# Changing a minibinder against YedF

The target is the sulfurtransferase-like selenium metabolism protein YedF.

Target sequence: MLKVDAIGQVCPVPIIMTKNALKKIEEGKVEVSVDNKISLENLEKMSKEMGYAYNIQSSGEIYRIVINKVKENVNIIEESDNTVVVISSQFMGSGDPELGKILMKGFIYTLSEMDFLPKTILLYNEGVKLAIEGSENLNDLLVLETRGVEILSCGTCLNFYGITEKLKAGTITNMYTIAEKQLRATKVIKP

Starting binder sequence: NNKRPPTLFEWDRIILLAKAAIAIAEKQKKKLAENGSVSEAEWKKAASQVESLLKEIIRILQGQ

Predicted starting complex, target first:
């Protein structure tokens, strides 16, 4: 039985660790240990969404979930997956900017760790700042790019902020391409 | 930096960053082999990308 020690870890790390452990086996059990109910609830949701049976045990402040992976036997509908992620801000969502920055960092980090990736990430407005030298998001974007994700930044936006020469992940694009990529996408995700 | 060794998760992260750095370097090597040269702007961008990735690996190792 594969064991995952996620004690002391916060969202999204326990989910990432668990998914990575599940990838290492074709079928069988994975035991995950966490020290907070939020992580436990997220792992329970993940198990339900994956269709895996699971058991939960609690002992004091430690929660354990045993996930039973079954050999996958689904018709995977491979519609030409063309997922486009659109990032128009340094912040995920609307609200407190400090929280929004933390969430955006978490979102890009999580994408860089996932098994299945978007085809394209489009950056415009303040979103172009994620891909420049010194950005806290730069290395995660570089990981995504080297894994085959196309990363495109609005040239007008880069020029407006005076940061065109600082672009270190992806390439420069224009509004025509930004619009076309979204129109041709099978899914558009805007965090 | 005389802390516990990196966790399994942290080693996985180091591997992911290292693979990205290798991919960038391989692309530069391929271009040099095919074209005989690479523009100054292009190789400096690639070098900066690799440096950023390696610095992150170092931070993970030093934060332990």

All structures and outcomes here are computed, so every statement about binding is a prediction rather than a measurement.

## Candidate 1: F9K, S48A

The predicted effect of F9K with S48A is positive relative to the starting design. Phe9, in the binder's first helix, rests against target Val13, Met17 and Tyr109, whereas Lys9 only grazes Tyr109. In the second helix, Ala48 lies against target Lys168 just as Ser48 does. These contacts do not explain the gain, but they suggest that the aromatic ring is dispensable. This candidate becomes the running best.

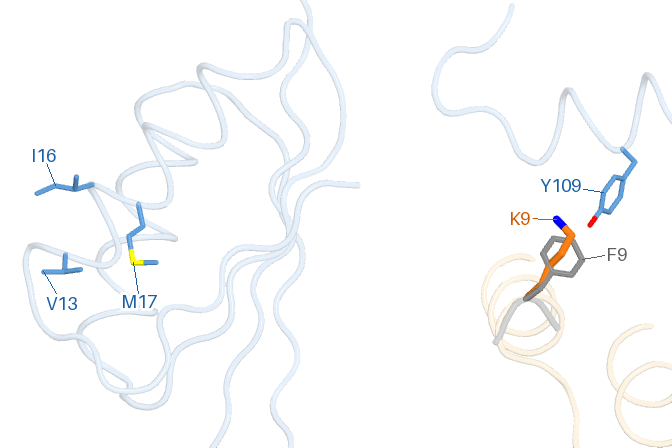
F9K near target Val13, Met17 and Tyr109, with the old side chain gray, the new one orange and target residues blue. Only one of the repeated predictions is pictured each time, with dashes for its possible hydrogen bonds; the text counts only contacts that most of the models share.

## Candidate 2: R13N, K45E, Q49D, L53T

Together, R13N, K45E, Q49D and L53T have a strongly negative predicted effect, leaving no reliable bound model. In the running best, binder Arg13 lies against target Tyr109, hydrogen-bonds to Ser112 and forms salt bridges with Glu113 and Asp140. Binder Lys45 and Gln49 hydrogen-bond to the backbone of target Gly170 and Lys168, respectively, while binder Leu53 covers target Asn139 and Leu142. With both helices altered, no single change can be blamed.

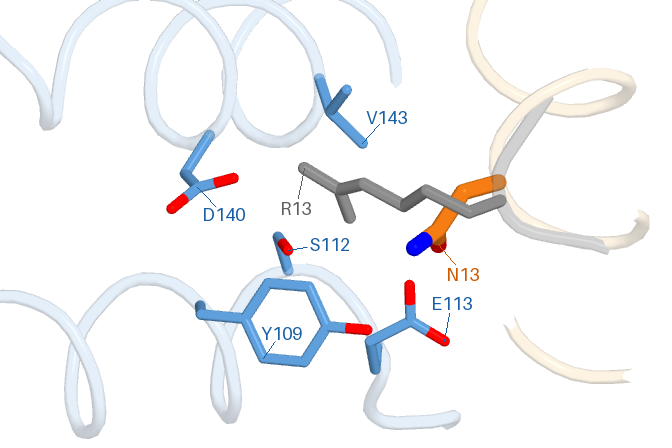
R13N overlaid on the earlier pose, near target Tyr109, Ser112, Glu113 and Asp140.

## Candidate 3: R13M, A48I

For R13M with A48I, the predicted effect is strongly negative, and the binder's placement becomes uncertain. Methionine is long and flexible like arginine but lacks the charge to pair with target Glu113 and Asp140. That is a plausible cause, although the branched Ile48 beside target Lys168 may contribute.

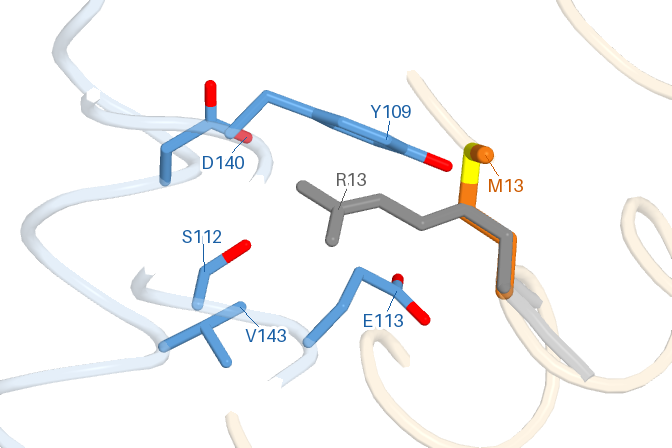
R13M overlaid on the earlier pose, near target Tyr109, Glu113 and Asp140.

## Candidate 4: A20P, E56D

Combining A20P and E56D gives a negative predicted effect. Binder Pro20 keeps alanine's contacts with target Val143 and Thr146 and adds Leu142, while Asp56 retains the hydrogen bond to target Asn139. Elsewhere, binder Arg13 and Leu16 gain packing, but Ala23 and Ile24 leave target Thr146, and Lys45 loses its bond to target Gly170. Proline may distort the first helix, though its role is not isolated.

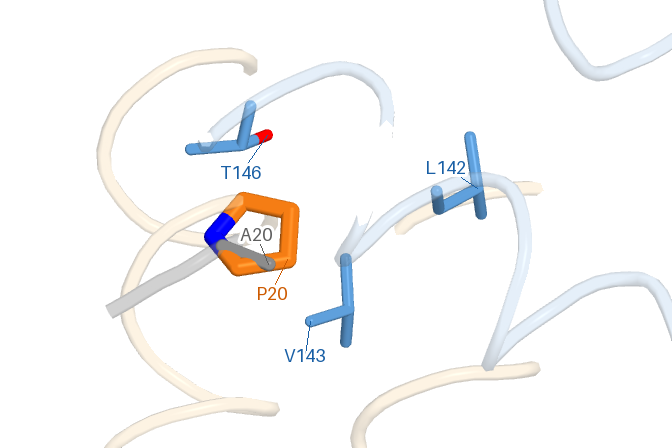
A20P beside target Leu142, Val143 and Thr146.

## Candidate 5: L61A

L61A has a positive predicted effect. Neither leucine nor alanine at this site, late in the binder's second helix, makes lasting contact with the target, so the reason is not evident from the interface. The change joins the running best.

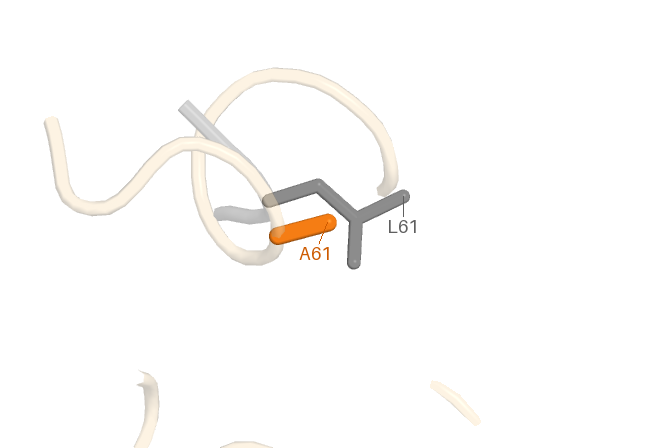
L61A, with no target residue close enough to show.

## Candidate 6: R13I, L16F

With R13I and L16F, the predicted effect is strongly negative, and no dependable complex emerges. Isoleucine cannot supply the polar bonds of binder Arg13. Phenylalanine adds a rigid ring where binder Leu16 only brushes target Ser112, Glu113 and Val143. Either change could be responsible.

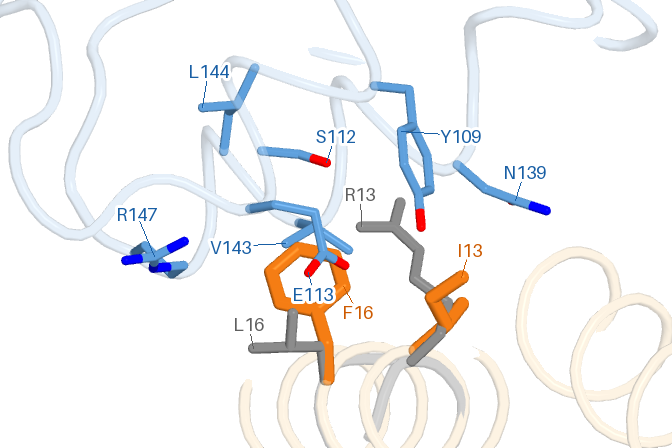
R13I and L16F overlaid on the earlier pose, near target Tyr109, Ser112, Glu113 and Val143.

## Candidate 7: A20K, A48R

A20K and A48R produce a large negative predicted effect, with no trustworthy binding orientation. Binder Ala20 fits against target Val143 and Thr146, where a long, charged lysine may be hard to accommodate. Arg48 would also bring a positive charge toward target Lys168. Crowding and repulsion are both possible explanations.

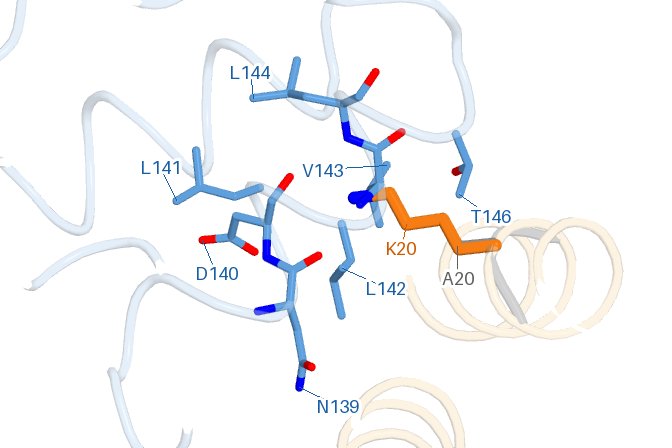
A20K overlaid on the earlier pose, near target Leu142, Val143 and Thr146.

## Candidate 8: R13L, A23V, K45R, E56Q

The set R13L, A23V, K45R and E56Q is strongly negative in predicted effect and yields no convincing complex. Leu13 removes the charge facing target Glu113 and Asp140, the likeliest problem. However, the other changes also alter contact sites: binder Ala23 meets target Thr146, Lys45 meets Lys168 and Gly170, and Glu56 meets Asn139.

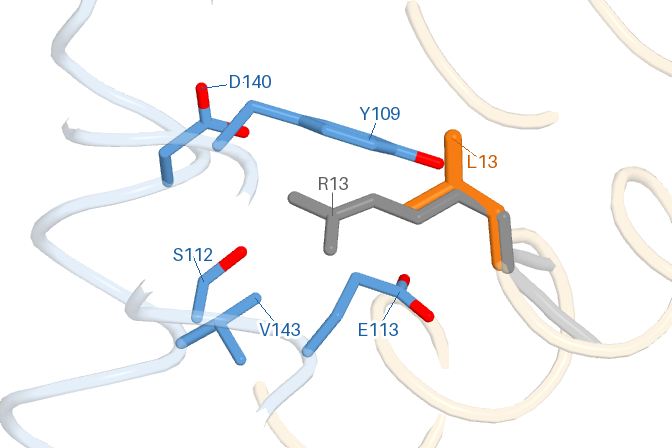
R13L overlaid on the earlier pose, near target Tyr109, Glu113 and Asp140.

## Candidate 9: R13H

On its own, R13H has a negative predicted effect. Binder His13 still lies against target Tyr109 and hydrogen-bonds to Asp140, but the Ser112 bond and the salt bridges disappear. New contacts from binder Lys9, Leu16 and Leu53 do not compensate. Histidine, shorter and usually uncharged, appears to replace only part of arginine's polar network.

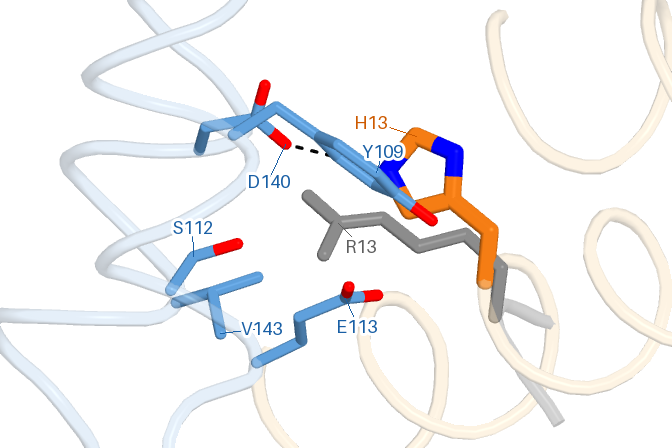
R13H among target Tyr109, Ser112, Glu113 and Asp140.

## Candidate 10: R13I

The predicted effect of R13I alone is strongly negative, with the binder's position unresolved. This change is therefore damaging even without the L16F of candidate 6. Comparison with histidine suggests that the pocket around target Ser112, Glu113 and Asp140 needs a polar partner, preferably one with arginine's reach and charge.

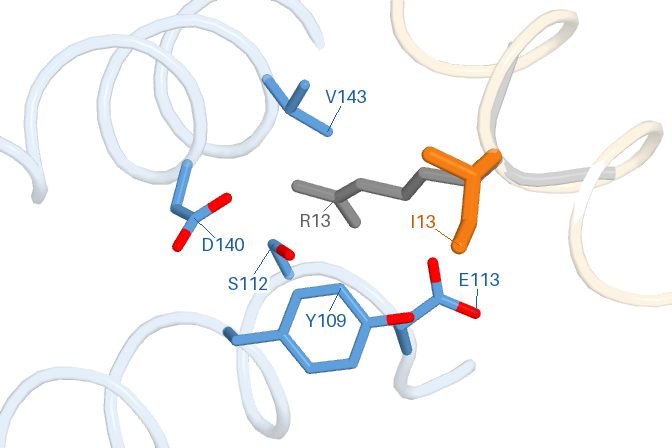
R13I overlaid on the earlier pose, near target Ser112, Glu113 and Asp140.

## Candidate 11: L16K, I60K

Introducing L16K and I60K has a positive predicted effect. Binder Lys16 settles against target Glu113, which leucine scarcely reaches. A positive side chain may suit this acidic neighbor, although no salt bridge is seen. Binder position 60 stays off the interface with either residue. Their contributions cannot be separated, and both changes enter the running best.

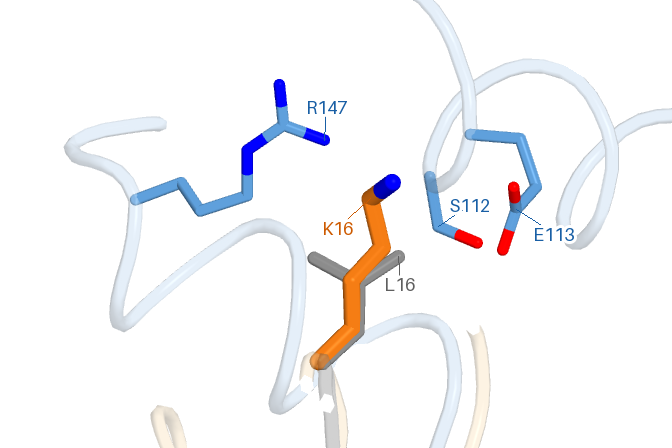
L16K near target Ser112, Glu113 and Arg147.

## Candidate 12: N35E, K55R

N35E with K55R is essentially neutral in predicted effect. Neither binder position, one in each helix, engages the target steadily before or after, which fits the outcome. The running best is unchanged.

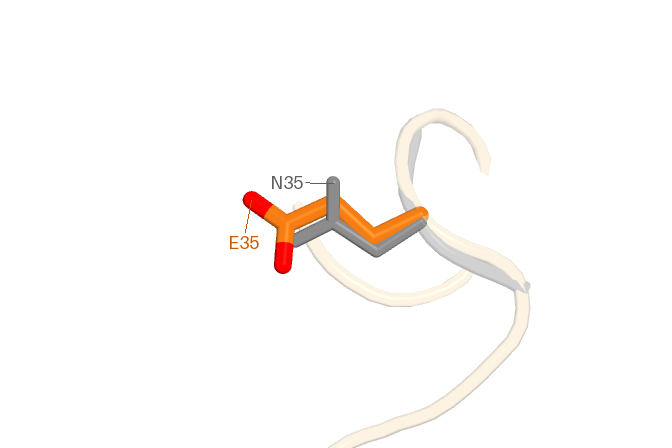
N35E, with no target residue close enough to show.

## Candidate 13: K45S, S52L

A strongly negative predicted effect follows from K45S and S52L, and the model gives no secure placement. Serine is probably too short to reach the target's Gly170 backbone as binder Lys45 does. Leu52 replaces a small hydroxyl-bearing side chain, hydrogen-bonded to target Asn139, with a bulky nonpolar one. Either could unseat the second helix.

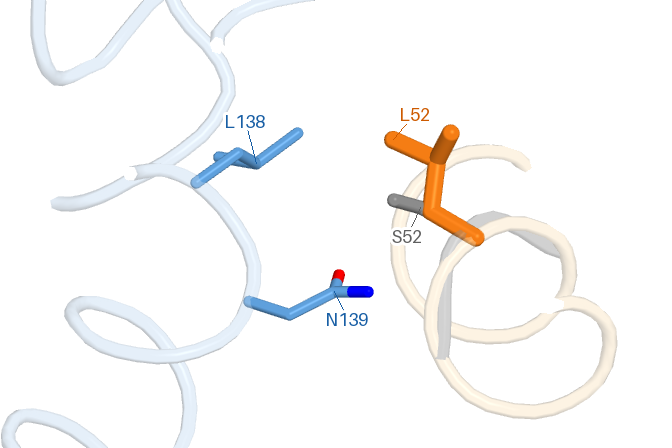
S52L overlaid on the earlier pose, beside target Leu138 and Asn139.

## Candidate 14: Q49E, S52D

For Q49E and S52D together, the predicted effect is strongly negative, again without a reliable complex. Binder Gln49 rests on target Leu142 and bonds to the Lys168 backbone, while binder Ser52 bonds to target Asn139. Both replacements ordinarily lack a side-chain hydrogen-bond donor, and partly burying their negative charges could be costly.

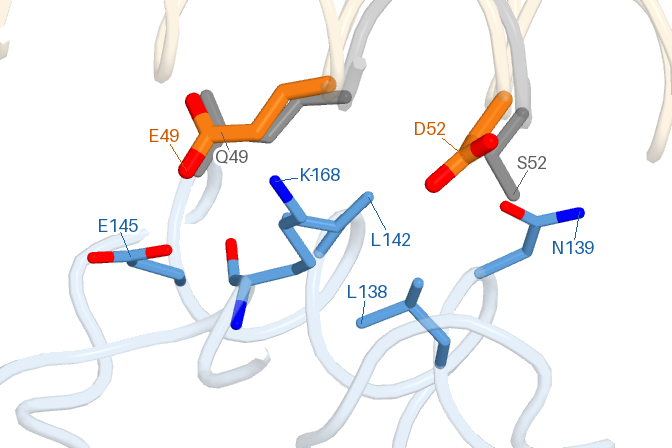
Q49E and S52D near target Asn139, Leu142 and Lys168.

## Candidate 15: E56D, K60I

Pairing E56D with K60I gives a negative predicted effect. Binder Asp56 keeps the hydrogen bond to target Asn139 and avoids glutamate's close approach to the like-charged Asp140, while the restored Ile60 has no steady target contact. The contacts leave the decline unexplained. E56D also appears in candidate 4, but neither candidate isolates it.

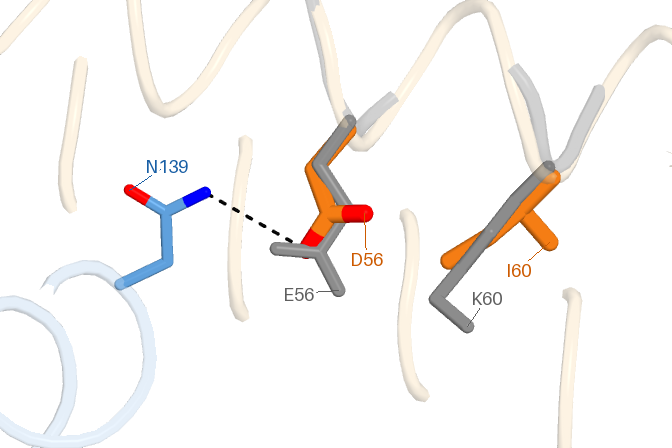
E56D and K60I, shown with target Asn139.

## Candidate 16: K55R

K55R alone has a roughly neutral predicted effect. It preserves the positive charge at a binder site with no persistent target contact. The running best keeps Lys55.

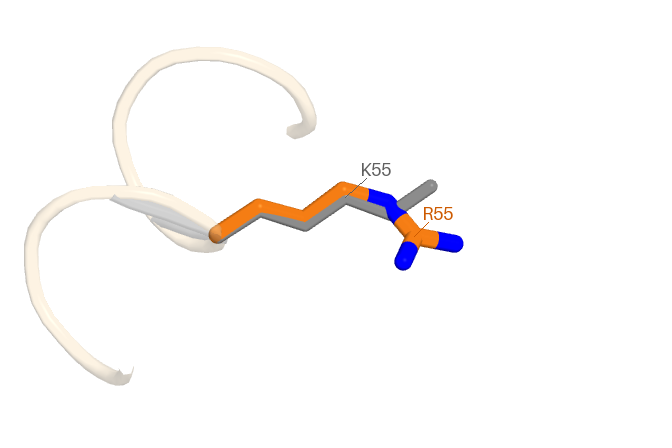
K55R, with no target residue close enough to show.

## Candidate 17: A25I, A48Y, K55R, R59A

The predicted effect of A25I, A48Y, K55R and R59A is positive. Binder Ala48 touches only target Lys168, whereas Tyr48 also packs against Glu133 and Leu138 and hydrogen-bonds to the Gly134 backbone. Its broad ring and polar tip appear suited to this mixed surface. The other changed positions stay off the interface, making A48Y the likeliest contributor, though it is not tested alone. All four changes are kept.

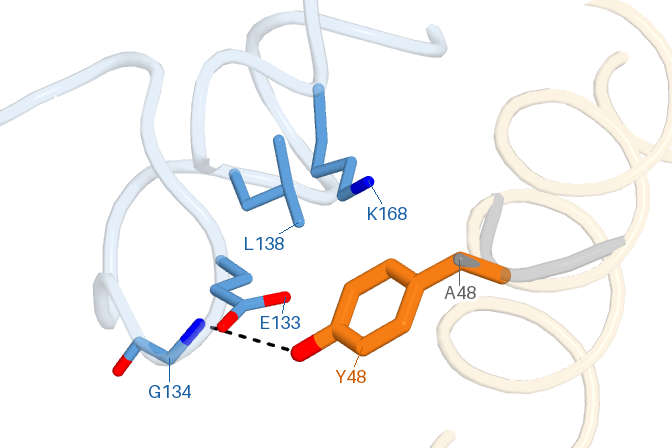
A48Y near target Glu133, Gly134, Leu138 and Lys168, with the old binder overlaid on the new pose.

## What the predictions favor for YedF

Candidate 17 is the best design overall, with a confidently modeled interface and a strongly positive predicted effect relative to the start. It carries F9K, L16K, A25I, A48Y, K55R, R59A, I60K and L61A.

Final binder sequence: NNKRPPTLKEWDRIIKLAKAAIAIIEKQKKKLAENGSVSEAEWKKAAYQVESLLREIIAKAQGQ

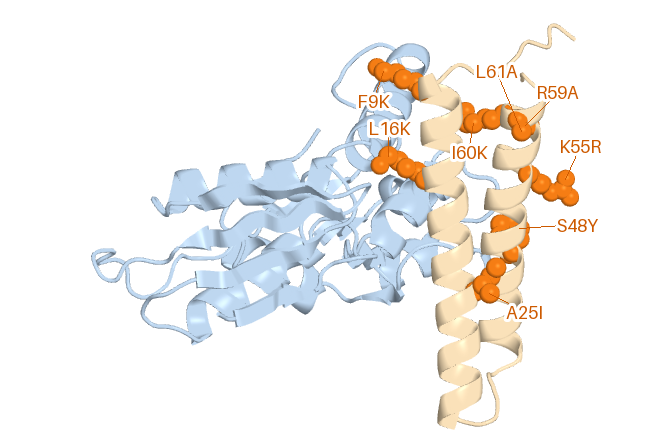
The final complex, with the target pale blue, the binder pale orange and side chains that differ from the start as orange spheres.

On the binder's first helix, the predictions most clearly favor Arg13, whose length and charge connect target Tyr109, Ser112, Glu113 and Asp140. Lys16 is accommodated beside target Glu113 despite the nearby positive Arg147. Small Ala20 and Ala23, with nonpolar Ile24, cover the target surface around Val143 and Thr146.

On the second helix, the favored design uses long, hydrogen-bonding Lys45 and Gln49 to reach the target's loop backbone, and aromatic Tyr48 to span target Glu133, Leu138 and Lys168. Small, polar Ser52 and longer Glu56 bond to target Asn139, while hydrophobic Leu53 rests on Asn139 and Leu142.

The firmest thing to avoid is replacing binder Arg13, especially with a nonpolar residue. Proline or lysine at binder position 20, acids at 49 and 52, leucine at 52, substitutions at 45 and aspartate at 56 also accompany negative predictions, but only in combinations, so each warning is tentative.